Designing a minibinder against a Streptomyces DUF6197 family protein

Target sequence: MNEKNLPDRVARDFVHDVEVYVTGMSPPPAGDPMRTVPPLVEEAHELALIRHGKEWLAWGSSGMPLTGEQIAGHVETAAQVLHADGWNPSDTAQRGIRDALVSAEILEGQRFTQDTRWVIEHILNLLIRASTGAPSAFYETWDMHPSRTVGEVYTILAAAAAYARRYGLADAAQPRA

Starting binder sequence: SEEELEEYAKKILEEKLKEKGYKVPEIKFNMFAEEVLDRFLHNPNADIYDIIDEVIDEHLGKQ

A model of the two together, with the target as the first chain:
């Protein structure tokens, strides 16, 4: 595991915050009401608001409209691919995060596309920036870092799905009178 | 400086988008520019012109 310094402490807090969020997706057990959206997801969103405004999740790279559930589904399917095939981001194994996202596009190509992947890549970079304090992040480099663990990978993917559901657009059952 | 590099990347991206006839809303332009800069900063041996071409071709070049 990592040495004890500021980046390592932030990484442990990030994993803990996401684990709290995941366990809180159901109603919390009676008696402890103070489970909230992980601070890191909220911080990533604040970074996004500064650079991109509120509606950046609404459209993919080609201009196709997207929903939060569509984006989250893509992330979760990628996590299932990594679980089934095993995470190994090396150049020879090519079973990293990007590879899993592309595999999900192959599995469900009408729902999951490079439009949804593009948005997911930006979410992942925001989460990494929020967790490290760095002004720039590239999730593929993060994924390949020698200290990276599969637990961190599943945690950041869960956080990205949570981000998309919280801040993405609702499904298309939207028009009203 | 990083500000100068960001503005340089945006200038090239804008010129290449115009050259290829793409009209891109400001939000998406800024997201493409951020993607270009992030990839360049994390891949120091890469040519920024190649990164920009890859970003454009990957996301807009399908016709």
């Amino acid at each position: 595991m990592n040495e004890k310094n500021l980046p390592d402490r932030v990484a442990r807090d990030f994993v803990h915050d996401v684990e709290v969020y995941v366990t809180g997706m159901s109603p919390p057990p009676a008696g402890d009401p103070m489970r909230t959206v992980p601070p890191l997801v909220e911080e990533a969103h604040e970074l996004a608001l500064i650079r991109h405004g509120k509606e950046w999740l609404a459209w993919g790279s080609s201009g196709m409209p997207l929903t939060g559930e569509q984006i989250a589904g893509h992330v979760e399917t990628a996590a299932q691919v990594l679980h089934a095939d095993g995470w190994n981001p090396s150049d020879t194994a090519q079973r990293g995060i990007r590879d899993a996202l592309v595999s999900a596009e192959i599995l469900e190509g009408q729902r999951f596309t490079q439009d949804t992947r593009w948005v997911i890549e930006h979410i992942l970079n925001l989460l990494i920036r929020a967790s490290t304090g760095a002004p720039s992040a590239f999730y593929e480099t993060w994924d390949m870092h020698p200290s990276r663990t599969v637990g961190e990978v599943y945690t950041i993917l869960a956080a990205a799905a949570a981000y998309a559901r919280r801040y993405g657009l609702a499904d298309a059952a939207q028009p009203r009178a | 400086s990083e500000e100068e590099l960001e503005e340089y990347a945006k200038k090239i991206l804008e010129e290449k988008l115009k050259e290829k006839g793409y009209k891109v809303p400001e939000i998406k332009f800024n997201m493409f520019a951020e993607e270009v800069l992030d990839r360049f900063l994390h891949n120091p041996n890469a040519d920024i012109y190649d990164i920009i071409d890859e970003v454009i071709d990957e996301h807009l070049g399908k016709q």

Every structure and outcome here comes from computation, and none has been measured.

1. Problem: Do K28E, N30L and M31F together make the predicted complex less stable? Solution: Yes, much less stable, so the starting design remains the parent, the best design so far. In the parent, binder Met31 nestles among target His52, Trp56, Trp118 and His122, while binder Lys28 rests on Trp118 and binder Asn30 only grazes the target. The variant has no reliable placement. A rigid phenylalanine may fit this aromatic cluster less well than flexible methionine, but the three effects cannot be separated.

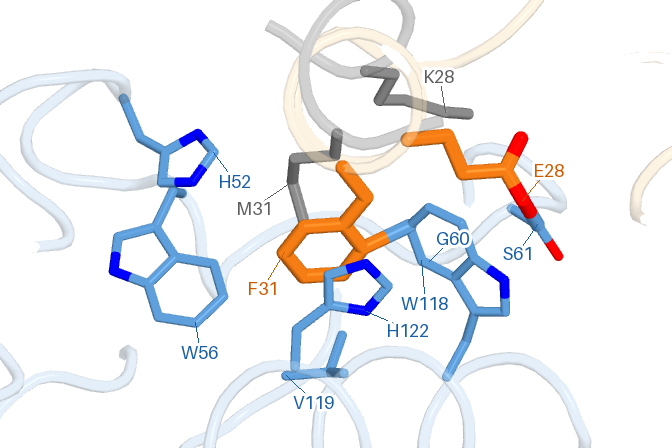
M31F and K28E near target His52, Trp56, Trp118 and His122, with old side chains gray, new ones orange and target residues blue. In every panel, a dashed line is a polar contact in that particular model; the text goes by what most predictions agree on, which may be fewer bonds.

2. Problem: For predicted binding, is the design with I27V, N30G and E58K an upgrade or a downgrade? Solution: A steep downgrade, with no convincing bound structure. The parent's Glu58 forms salt bridges with target Arg98 and Arg117, so a lysine there probably meets repulsion. Valine could also shrink binder Ile27's contact with target Trp56, and glycine could loosen the binder's second helix.

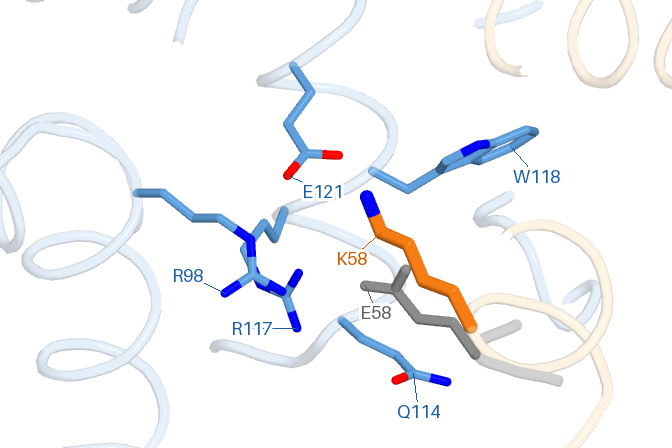
E58K laid onto the parent's pose, beside target Arg98, Gln114 and Arg117.

3. Problem: Rank E34T against the parent: which is predicted to bind more strongly? Solution: The parent. Binder Glu34, in the second helix, forms salt bridges with target Arg51 and Arg129 and a hydrogen bond with target His52. Threonine merely rests against Arg51 and His52. Being short and neutral, it seems a poor partner for this positively charged patch.

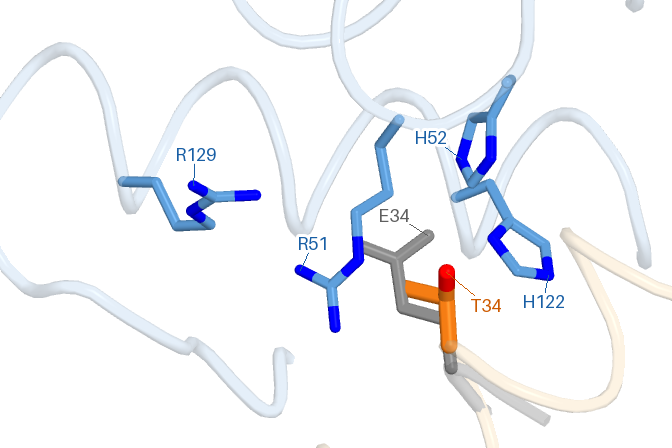
E34T with target Arg51, His52 and Arg129.

4. Problem: True or false: the E35D design is predicted to bind less tightly than the parent. Solution: False; it is predicted to bind more tightly and becomes the new parent. Binder Glu35 hydrogen-bonds to target Trp118 but sits near the like charge of target Glu121. Aspartate, one carbon shorter, keeps that bond and adds one to target His122, against which both it and binder Glu34 now pack. The shorter reach appears to position the carboxylate better.

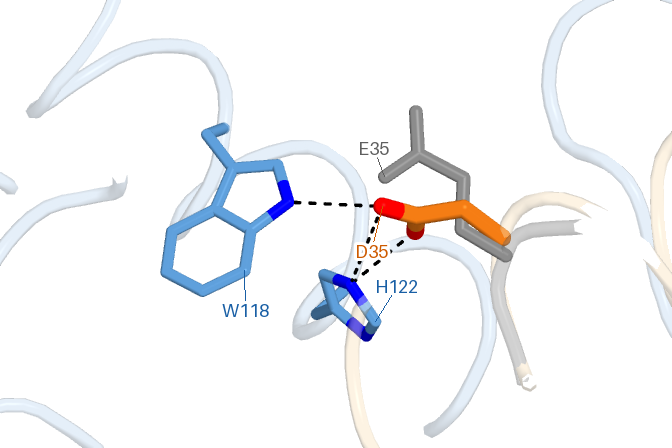
E35D with target Trp118 and His122.

5. Problem: Which direction does the predicted affinity move with H42N? Solution: Sharply downward. Binder His42, at the end of the second helix, hydrogen-bonds to target Ser136 and lies along the loop from Ser136 to Phe138. Asparagine keeps only the Phe138 contact, and binder Asp38 also loses its bond to Ser136. In this parent, the smaller side chain seems to hold the target loop less well.

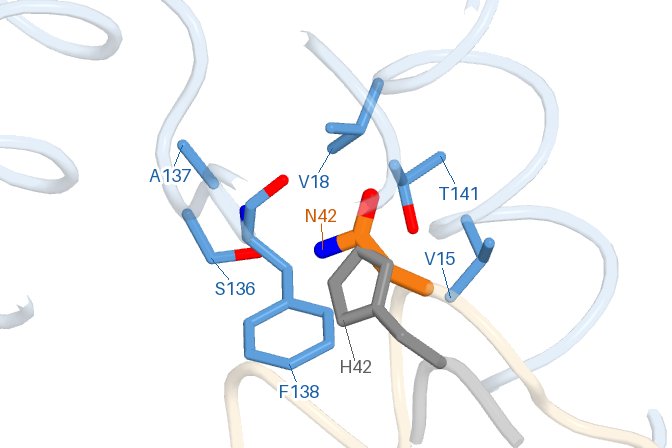
H42N beside target Ser136, Ala137 and Phe138.

6. Problem: If we introduce H59L, should we expect the binder to improve? Solution: No, expect a large decline. Binder His59, in the third helix, hydrogen-bonds to target Ser61 and leans on target Trp118. Leucine touches target Ser61 and Gln114 but gives up the bond and the tryptophan contact, while neighboring binder Glu58 loses its bridge to target Arg98. This suggests the site prefers an aromatic ring that can also form hydrogen bonds.

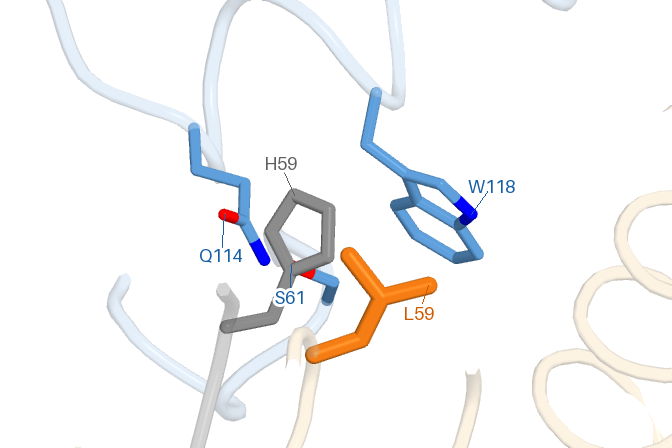
H59L with target Ser61, Gln114 and Trp118.

7. Problem: Does E34H make the modelled association less stable? Solution: Yes, considerably. Histidine lies against target Arg51 and His52, but lacks binder Glu34's salt bridge to target Arg129 and its hydrogen bond to His52. As with threonine, simple contact seems unable to replace the negative charge.

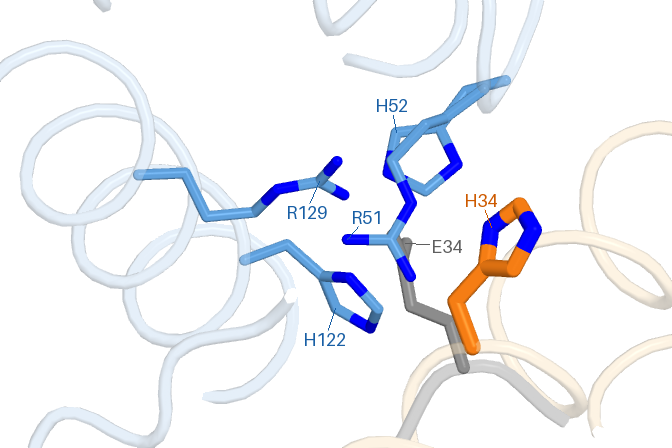
E34H among target Arg51, His52, His122 and Arg129.

8. Problem: Is I27Q an upgrade or a downgrade for computed binding? Solution: A downgrade. Binder Ile27 sits against target Trp56, whereas glutamine contacts target His52 instead. A branched hydrocarbon is probably a better partner for the tryptophan ring than a polar amide is.

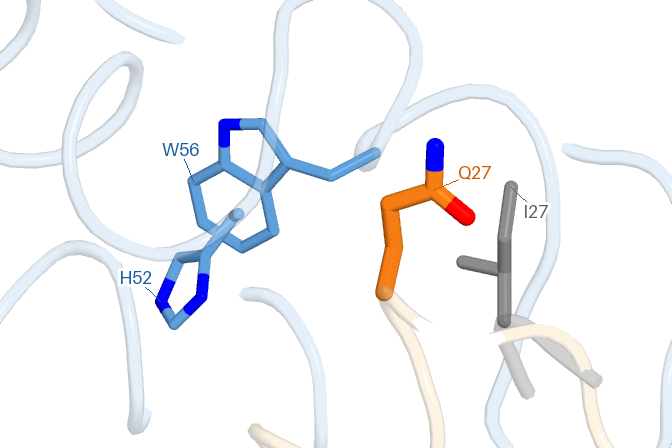
I27Q near target His52 and Trp56.

9. Problem: Rank D35N against the parent: which should bind more strongly? Solution: The parent, by a wide predicted margin. Binder Asp35 hydrogen-bonds to target Trp118 and His122, while the asparagine design cannot be placed with confidence. The two side chains are nearly the same size, so the likely cause is the lost charge or the exchange of a hydrogen-bond acceptor for a donor.

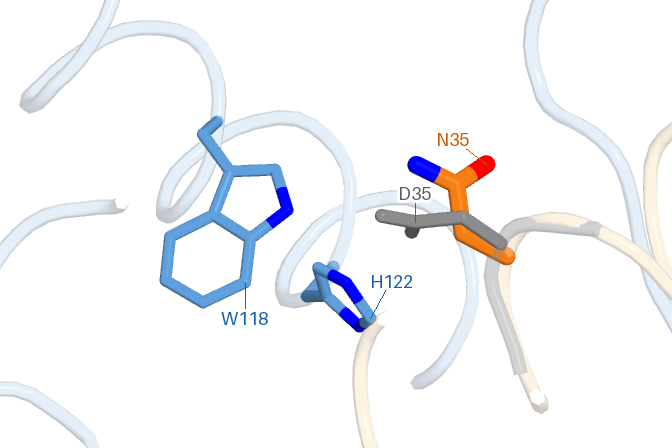
D35N laid onto the parent's pose, beside target Trp118 and His122.

10. Problem: True or false: the E6A design is expected to bind less tightly than the parent. Solution: True, and the predicted drop is large. Binder Glu6 reaches from the first helix to form a salt bridge with target Arg51, while alanine makes no lasting contact. The binder's hydrogen bonds from Glu34 to target His52 and from Asp38 to target Ser136 also disappear, suggesting that Glu6 helps steady the wider interface.

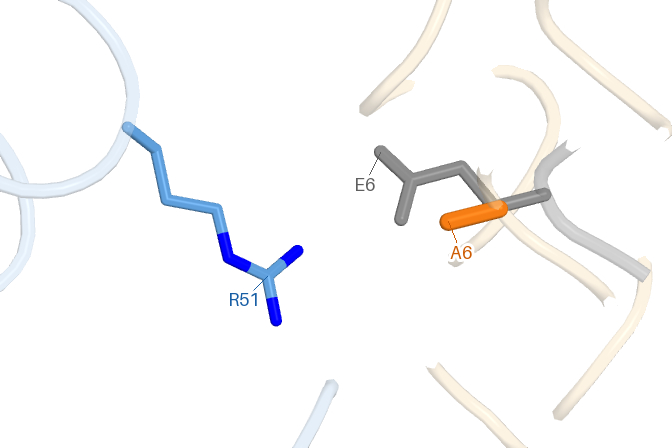
E6A with target Arg51.

11. Problem: Which way does the computed affinity move with H42N, A46M and H59Y together? Solution: Upward, and all three substitutions pass into the new parent. Binder Tyr59 keeps histidine's packing against target Ser61 and Trp118, makes a backbone hydrogen bond with Ser61 and gains a hydrogen bond to target Glu121. Binder Asn42 now bonds to target Ser136 and touches Ala137, Phe138 and Thr141, and binder Asn43 gains a bond to that threonine. Met46, in a binder loop, has no consistent target contact, like the alanine it replaces. Since H42N fares badly alone, tyrosine's polar ring is a plausible contributor, but no design isolates it.

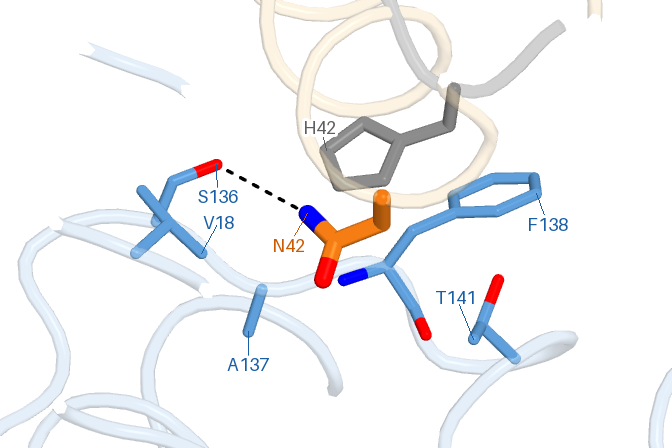
H42N with target Ser136, Ala137, Phe138 and Thr141.

12. Problem: Should we expect an improvement if we introduce E34K? Solution: No, expect a severe decline. The parent's Glu34 pairs with target Arg51 and hydrogen-bonds to target His52, while the lysine design finds no dependable binding position. A positive charge is probably repelled here, consistent with the losses when threonine or histidine replaces the acid.

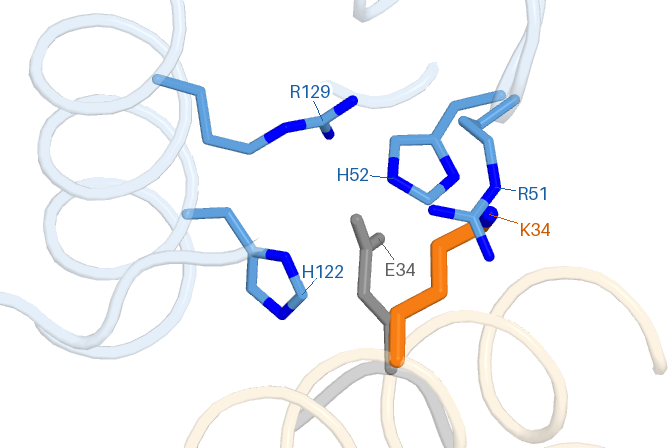
E34K laid onto the parent's pose, near target Arg51, His52 and Arg129.

13. Problem: Do F40Y, L41F and Q63K destabilize the predicted association? Solution: Yes, it becomes less stable. Binder Phe40 touches target Ala11, a contact tyrosine does not keep. Binder Leu41 meets target Phe14, Val15 and Ser136, but phenylalanine retains only Ser136. At the binder's tip, lysine loses Gln63's faint contacts with target Ser62 and Gln114. The bulkier side chains at 40 and 41 may fit less well, though no single substitution can be blamed.

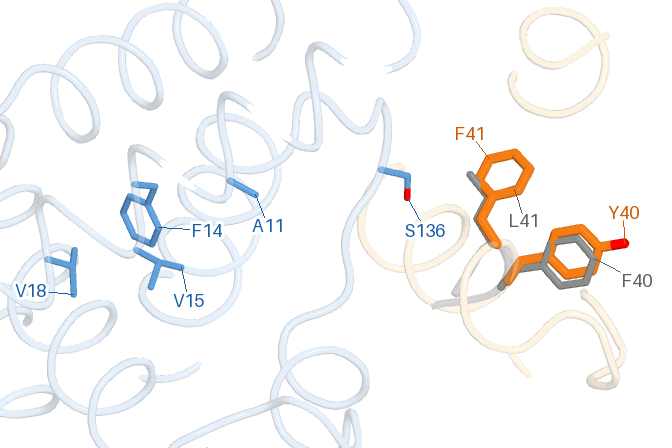
L41F and F40Y near target Ala11, Phe14, Val15 and Ser136.

14. Problem: For modelled binding, is Y22H an upgrade or a downgrade? Solution: An upgrade, and this design becomes the parent. Position 22 lies in a binder loop, where neither tyrosine nor histidine makes sustained contact with the target. Binder Asp35 even loses its hydrogen bonds to target Trp118 and His122. The contacts do not explain this gain.

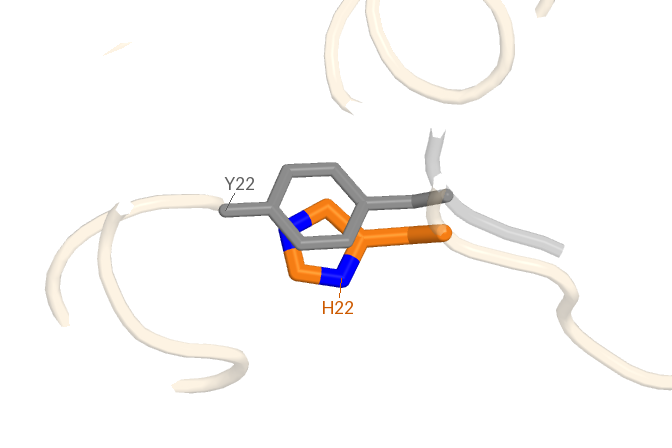
Y22H, with no target residue close enough to be drawn.

15. Problem: Rank the design with I12V, P25M and K28H against the parent: which is predicted to bind more strongly? Solution: The parent, by far. Binder Lys28 hydrogen-bonds to the backbone of target Trp59 and lies against target Trp118; histidine keeps only the latter contact. Binder Arg39 also loses a salt bridge with target Glu121. Binder positions 12 and 25 have no regular target contact before or after, so any effect from them may act through the binder's fold.

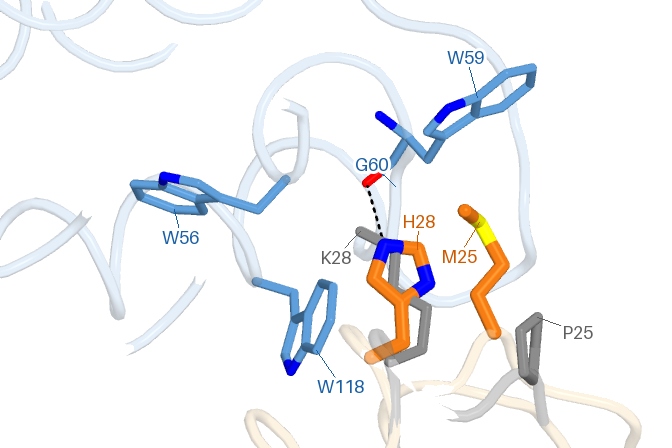
K28H and P25M, with target Trp56, Trp59, Gly60 and Trp118.

16. Problem: True or false: K28H alone is predicted to bind less tightly than the parent. Solution: True. Histidine packs against target Trp59 and Trp118 but lacks the hydrogen bond to the Trp59 backbone, which the long, flexible lysine probably reaches more easily. The decline is milder than with I12V and P25M included, suggesting that one or both add a cost.

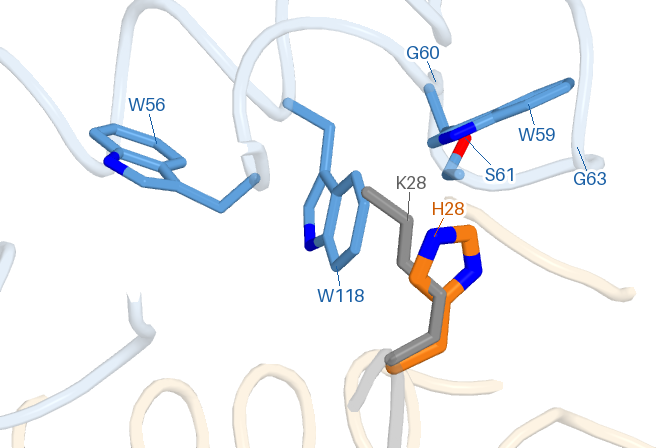
K28H beside target Trp56, Trp59 and Trp118.

The best design overall is design 14, which carries Y22H, E35D, H42N, A46M and H59Y and is predicted to bind far better than the starting binder.

Final binder sequence: SEEELEEYAKKILEEKLKEKGHKVPEIKFNMFAEDVLDRFLNNPNMDIYDIIDEVIDEYLGKQ

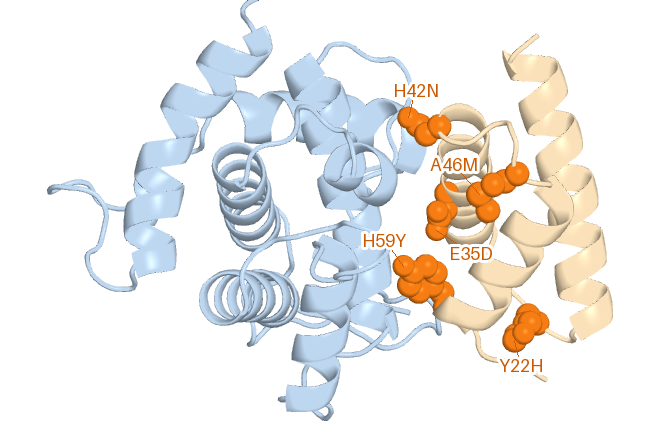
The whole final complex, with the target pale blue, the binder pale orange and side chains that differ from the start as orange spheres.

The predictions favor a binder that meets this target's arginines with acids: Glu6 at target Arg51, Glu34 near target Arg51 and Arg129, and Glu58 at target Arg98 and Arg117. Around the target's aromatic cluster of His52, Trp56, Trp118 and His122, the best design keeps hydrophobic Ile27, Met31 and Phe32, along with the long Lys28. At binder position 35, aspartate is favored over glutamate and asparagine, although its hydrogen bonds do not persist in the final model.

Binder position 59 appears to suit a polar aromatic ring against target Ser61 and Trp118. Binder Asp38, Arg39, Leu41 and Asn42 cover the target loop from Ser136 to Phe138, with Asn42 favored only in the company of Met46 and Tyr59. The predictions argue against removing or reversing the interface's negative charges, placing a polar amide at 27, histidine at 28 or leucine at 59, and, more tentatively, adding bulk at 40 and 41.